# Fitting a nanobody to a helical face of a HEAT repeat protein

The surface covered by this nanobody was a largely helical patch, mixing hydrophobic and polar side chains, on a HEAT repeat domain-containing protein from Cyanobacteriota.

Target sequence: MSTELIVINLLLERLQDEDSDVRRSAASALGEFGKQSRDLIPRLVQWISEHQDSEYVGGGIDVLWDLVAEG

Starting nanobody: DVQLVESGGGLVQPGGSLRLSCAASGFMSDRKLMSWFRQAPGKEREFIGAIKSEVGETYYAVSEKGRFTISRDNSKNTLYLQMNSLRPEDTAVYYCAAFDKKRRKRRKRRQMYWGQGTLVTVSS

Computed backbone of the complex, before any changes:
């Protein structure tokens, strides 16, 4: 498993933290990481598909849309 | 609401090719990410790849070996999956999926939408 995937998985895990500050920090870090790595988008789409019923999935979706937005 | 309808599945021999289509309706946003998944018997649903609805930039699962190509008709809300050099292991129900960024605060609707799938069987 690449170092990049390890970091991505750790940050995705933090998107479900009980502390909202931790969730926001994880989302911000994923957004910054995704600007430099195309590996995030496939992993994020898979994560969202697995967590559709999570109350915190919205944070992942917001990151995804920021990464694929054009404007 | 968003509706996705996959088509083009069927029986094909190993080594063959097949092109799947996904017709999307009910969308108002050109910024949606559209994607393909598949689910083989007894396995979990597996991401194949995605394409941005406006730009056509594609993102494939790391495990893909270049046999599958995702494309889109820019004048239509139609997504395609071209599958070449098919193998029995590609036998699965293939699903189209899309996201809608806009959500209503008072309604807890799914933000990821799925079609009903199209069956692809690769067998000699």

Every structure and outcome here was computed, with nothing measured in a lab. Numbering runs sequentially along each chain, without an antibody scheme.

## Round 1

Two edits were made in the binder's CDR2: lysine 52 to histidine and valine 55 to serine. Lys52 had rested on target Val68 and hydrogen-bonded to its backbone, while Val55 had no steady partner.

The variant was predicted to bind more avidly than the start and became the working design. His52 stayed against Val68 without the hydrogen bond, Ser55 remained free, and binder Val62 reached target Asp39. A ring may suit that spot, but neither edit was tested alone.

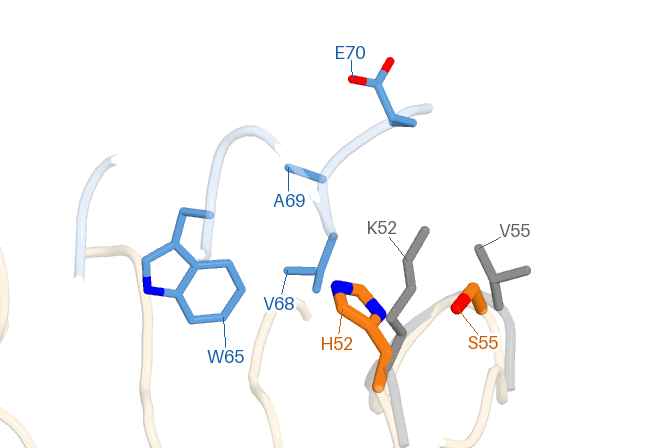
Lysine 52 to histidine and valine 55 to serine, old side chains gray and new orange, with target Trp65, Val68, Ala69 and Glu70 blue. In every panel, a dashed line is a polar contact in that particular model; only those that persist from model to model count as bonds in the text.

## Round 2

The edit was tyrosine 59 to isoleucine, replacing a CDR2 ring that lay against target Ile41 and Val68.

Predicted binding was judged worse than the working design's. Ile59 kept both partners and added target Arg38, but the binder shifted, losing framework contacts with target Val45, Gln46 and Ser49. The tyrosine may have helped set the docking angle.

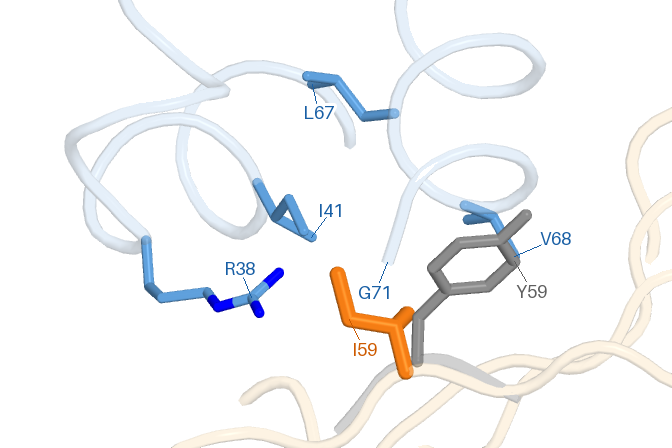
Tyrosine 59 to isoleucine, overlaid near target Arg38, Ile41 and Val68.

## Round 3

In CDR3, phenylalanine 99 went to alanine. Its ring had sat among target Ile48, Leu64 and Trp65.

The computed effect on binding was strongly detrimental. Ala99 only grazed Trp65, and a new salt bridge from binder Arg110 to target Asp62 did not compensate. A methyl group probably left this hydrophobic hollow unfilled.

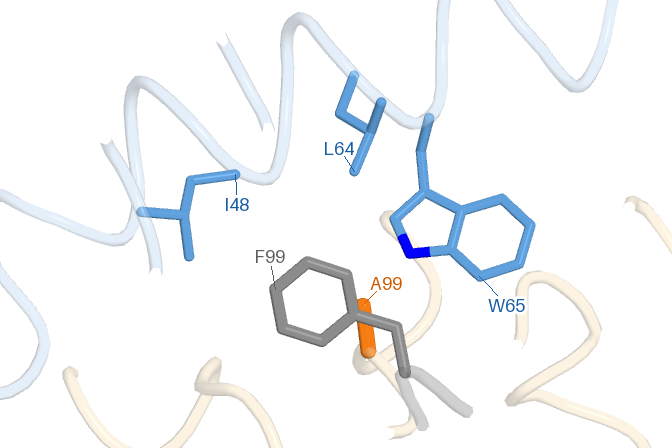
Phenylalanine 99 to alanine, with target Ile48, Leu64 and Trp65.

## Round 4

This round combined serine 53 to alanine, lysine 101 to arginine and methionine 112 to alanine. Ser53 in CDR2 had no steady contact; in CDR3, Lys101 had touched target Trp65, and Met112 target Ser49.

Modelled affinity sank far below the working design's. Arg101 formed salt bridges with target Asp62 and Asp66, but the pose moved, Ala112 hardly reached the target, and binder Phe99 left Trp65. Lost packing may have outweighed the new charge pairs.

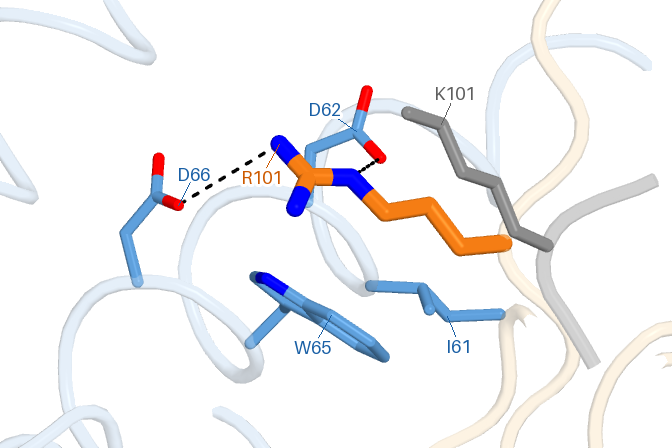
Lysine 101 to arginine, overlaid near target Asp62, Trp65 and Asp66.

## Round 5

CDR3 took three edits: lysine 101 to valine, lysine 105 to leucine and glutamine 111 to glutamate. Lys101 had leaned on target Trp65 and Gln111 on target Ile61, while Lys105 had no regular partner.

Together they made the binder less sticky in the prediction. Val101 and Leu105 both met Trp65, but Glu111 let go of Ile61, possibly because a carboxylate sits poorly beside a hydrophobic side chain.

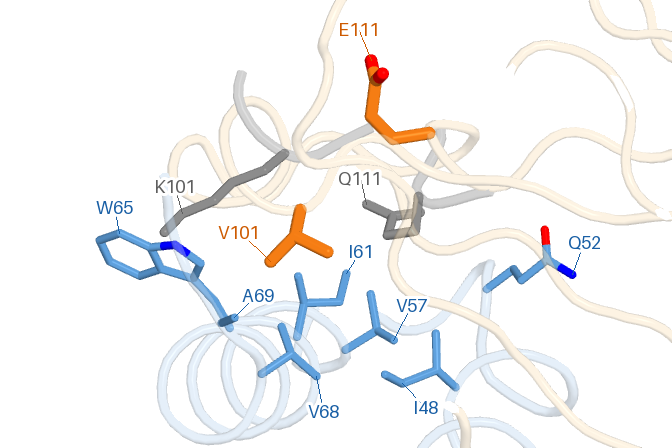
Lysine 101 to valine and glutamine 111 to glutamate, with target Ile61, Trp65 and Val68.

## Round 6

Aspartate 100, a CDR3 residue that only brushed target Trp65, was changed to proline.

This variant was expected to bind more avidly and became the working design. Pro100 made just as little contact, but binder Leu33 gained a hold on Trp65. Since proline restricts the backbone, the benefit may have come indirectly from a steadier loop.

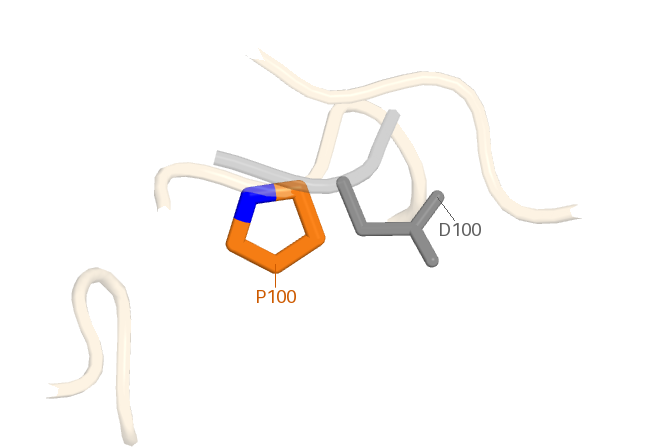
Aspartate 100 to proline, with no target residue near enough to draw.

## Round 7

Leucine 33, phenylalanine 99 and lysine 101 all went to tyrosine. Leu33, in CDR1, had touched target Leu64 and Trp65; Phe99, target Ile48, Ile61 and Leu64; and Lys101, target Trp65.

Computed binding was judged far worse. The binder could not be placed reliably, leaving no contacts to interpret. The added bulk and hydroxyls may have been too much for a close hydrophobic fit.

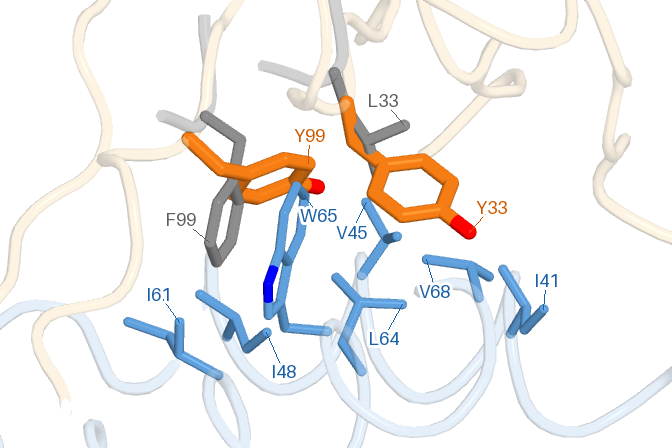
Leucine 33 and phenylalanine 99 to tyrosine, with target Ile48, Ile61, Leu64 and Trp65.

## Round 8

Leucine 33 to glycine was paired with histidine 52 to threonine. Both old side chains had contacted target Trp65, with Leu33 also on target Leu64 and His52 on target Val68.

The predicted effect was severely unfavorable, and no dependable pose emerged. Shrinking both probably stripped away much of the packing around the tryptophan.

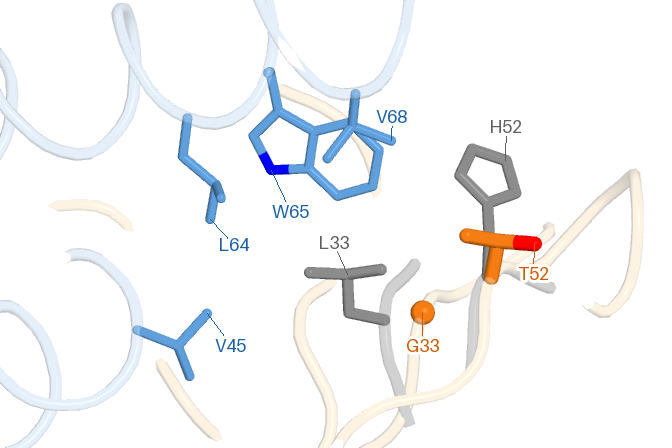
Leucine 33 to glycine and histidine 52 to threonine, overlaid near target Leu64, Trp65 and Val68.

## Round 9

Tyrosine 59, still against target Ile41 and Val68, was changed to methionine.

Expected affinity fell far below the working design's. Met59 kept both neighbors, yet the binder moved and shed the same framework contacts as with isoleucine. Hydrophobicity alone seemed insufficient here, and the ring's shape or its hydroxyl probably mattered.

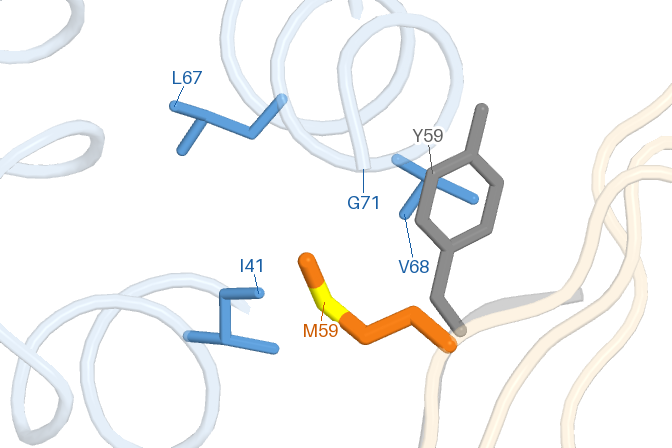
Tyrosine 59 to methionine, overlaid near target Ile41, Leu67 and Val68.

## Round 10

In CDR2, glutamate 57 went to tyrosine. The glutamate had only skimmed target Arg38.

The edit left the modelled binder much less sticky. Tyr57 found no steady partner, and binder Arg103 lost its salt bridge to target Asp62. A negative charge near Arg38 may have helped, but the local contacts did not explain so large a drop.

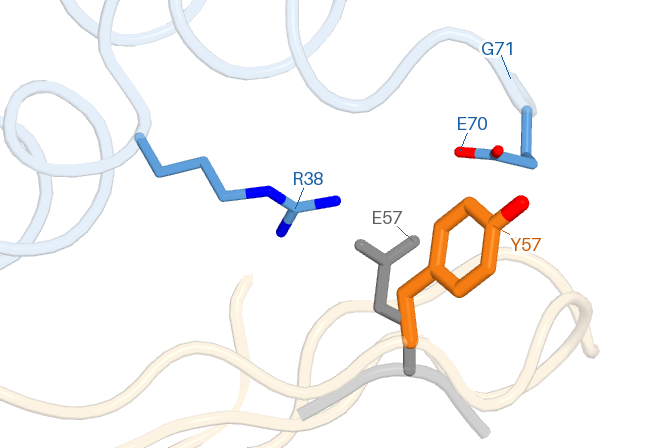
Glutamate 57 to tyrosine, with target Arg38, Glu70 and Gly71.

## Round 11

The edits were leucine 33 to aspartate and lysine 101 to valine. Both old residues had rested on target Trp65, and Leu33 also on target Leu64.

The variant was predicted to bind far less avidly, with no trustworthy placement. Burying aspartate against hydrophobic side chains was a plausible cost, though the valine could have contributed.

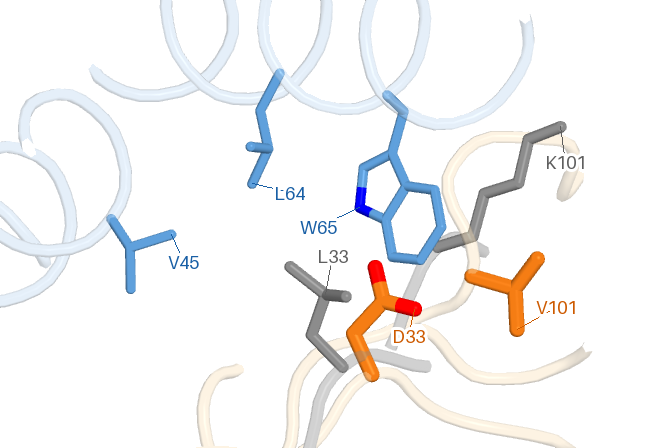
Leucine 33 to aspartate and lysine 101 to valine, overlaid near target Val45, Leu64 and Trp65.

## Round 12

Histidine 52 to threonine came with phenylalanine 99 to arginine and lysine 101 to arginine. Between them, the originals had covered target Ile48, Ile61, Leu64, Trp65 and Val68.

Modelled binding was rated far worse, and the docking was uncertain. A charge in Phe99's hydrophobic seat was one likely problem, inseparable from the other edits.

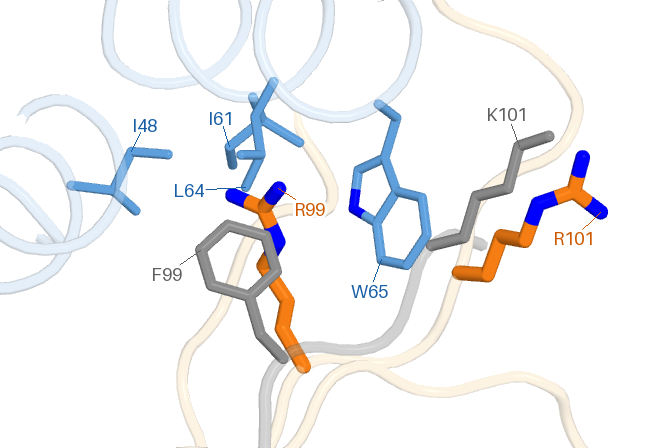
Phenylalanine 99 and lysine 101 to arginine, overlaid near target Ile48, Ile61, Leu64 and Trp65.

## Round 13

Lysine 101 to valine was tried alone. The lysine had lain against target Trp65.

The effect on predicted binding was detrimental. Val101 scarcely reached the ring, binder Phe99 and Gln111 lost target Ile61, and binder Arg103 parted from target Asp62. Lysine's long chain probably offered reach that valine lacked.

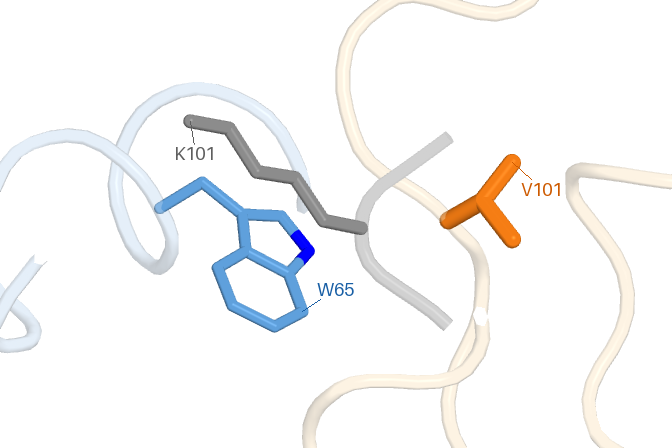
Lysine 101 to valine, with target Trp65.

## Round 14

This variant carried leucine 33 to glycine, histidine 52 to serine and methionine 112 to aspartate. Leu33 and His52 had together covered target Leu64, Trp65 and Val68, while Met112 had touched target Ser49 and Gln52.

Computed affinity dropped steeply, and no credible complex formed in the model. Packing was presumably removed from two parts of the site at once.

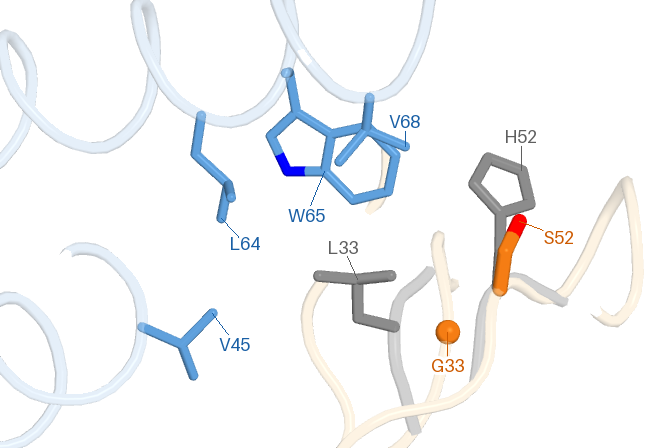
Leucine 33 to glycine and histidine 52 to serine, overlaid near target Leu64, Trp65 and Val68.

## Round 15

Phenylalanine 99 to lysine was combined with methionine 112 to tyrosine. Phe99 had nestled among target Ile48, Ile61 and Leu64, and Met112 against target Ser49 and Gln52.

The pair made the binder far less sticky in the prediction, its position unresolved. Lysine probably suited the hydrophobic hollow poorly; the tyrosine's share was unknown.

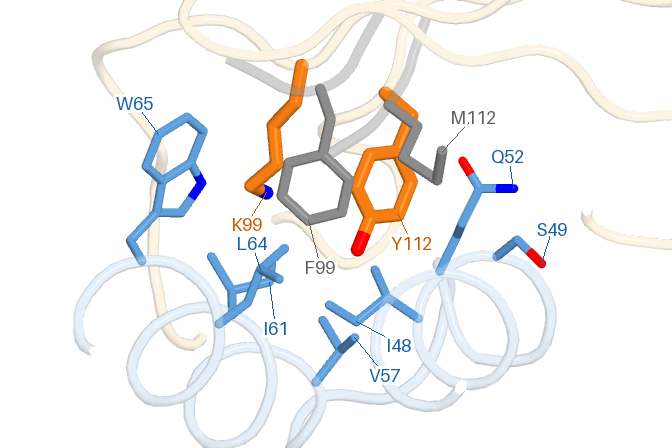
Phenylalanine 99 to lysine and methionine 112 to tyrosine, overlaid near target Ile48, Ser49, Gln52 and Leu64.

## Round 16

The edits were phenylalanine 99 to arginine, arginine 103 to tyrosine and methionine 112 to alanine. Phe99 and Met112 had the partners just described, while Arg103 in CDR3 had paired with target Asp62 and hydrogen-bonded to target Gly58's backbone.

The variant was expected to bind much less avidly, and its pose was unreliable. Giving up hydrophobic packing and a salt bridge together could account for that.

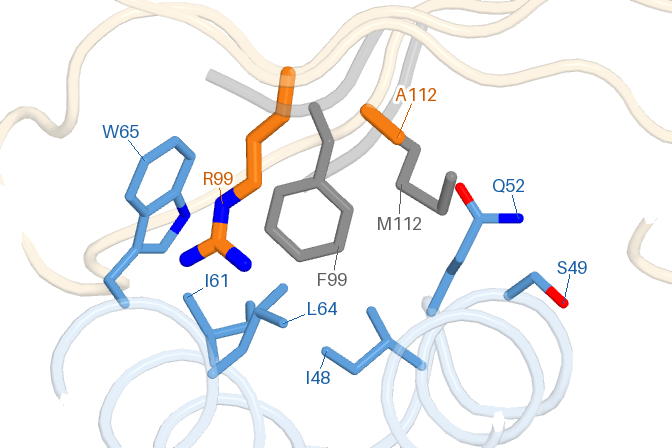
Phenylalanine 99 to arginine and methionine 112 to alanine, overlaid near target Ile48, Ser49, Ile61 and Leu64.

## Round 17

This round joined lysine 32 to methionine, glutamine 111 to valine and methionine 112 to isoleucine. Lys32 in CDR1 had grazed target Trp65, Gln111 had touched target Val57 and Ile61, and Met112 target Ser49 and Gln52.

Predicted binding was judged better, and all three edits were kept. Met32 still only grazed Trp65. Val111 and Ile112 retained the old partners and added target Gln52 and Ile48, respectively, while binder Phe99 traded target Ile61 and Leu64 for Val45. Compact branched side chains may have fitted better, though no edit was isolated.

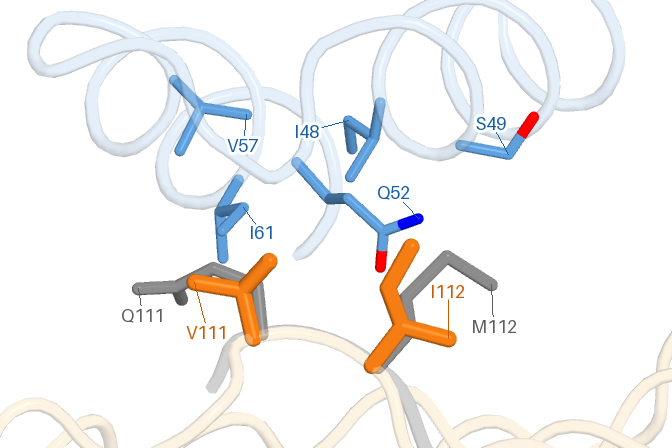
Glutamine 111 to valine and methionine 112 to isoleucine, with target Ile48, Ser49, Gln52, Val57 and Ile61.

## What this target wants from a binder

The round 17 variant ranked best overall, far above the start in predicted binding. It carried Met32, His52, Ser55, Pro100, Val111 and Ile112.

Final nanobody: DVQLVESGGGLVQPGGSLRLSCAASGFMSDRMLMSWFRQAPGKEREFIGAIHSESGETYYAVSEKGRFTISRDNSKNTLYLQMNSLRPEDTAVYYCAAFPKKRRKRRKRRVIYWGQGTLVTVSS

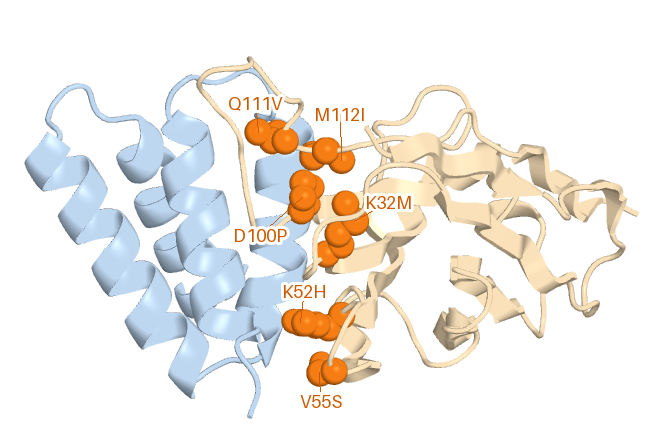
The final complex, target pale blue and binder pale orange, with side chains that differ from the start as orange spheres.

The predictions favored a hydrophobic center: binder Phe99 on target Val45 and Ile48, binder Leu33 on target Leu64 and Trp65, and branched side chains at binder positions 111 and 112. Around target Trp65 they favored the binder's His52 ring and long Lys101, with Pro100 perhaps steadying CDR3.

Binder Tyr59 appeared to keep framework Phe37 and Phe47 seated on the target. The best design also retained Glu57, and salt bridges from binder Arg103 to target Asp62 and binder Arg31 to target Glu70.

The predictions disfavored aliphatic replacements for binder Tyr59, tyrosine at 57 and valine at 101. Every variant with a tiny, charged or tyrosine residue at binder position 33 or 99 fared far worse, although only alanine at 99 was tested alone.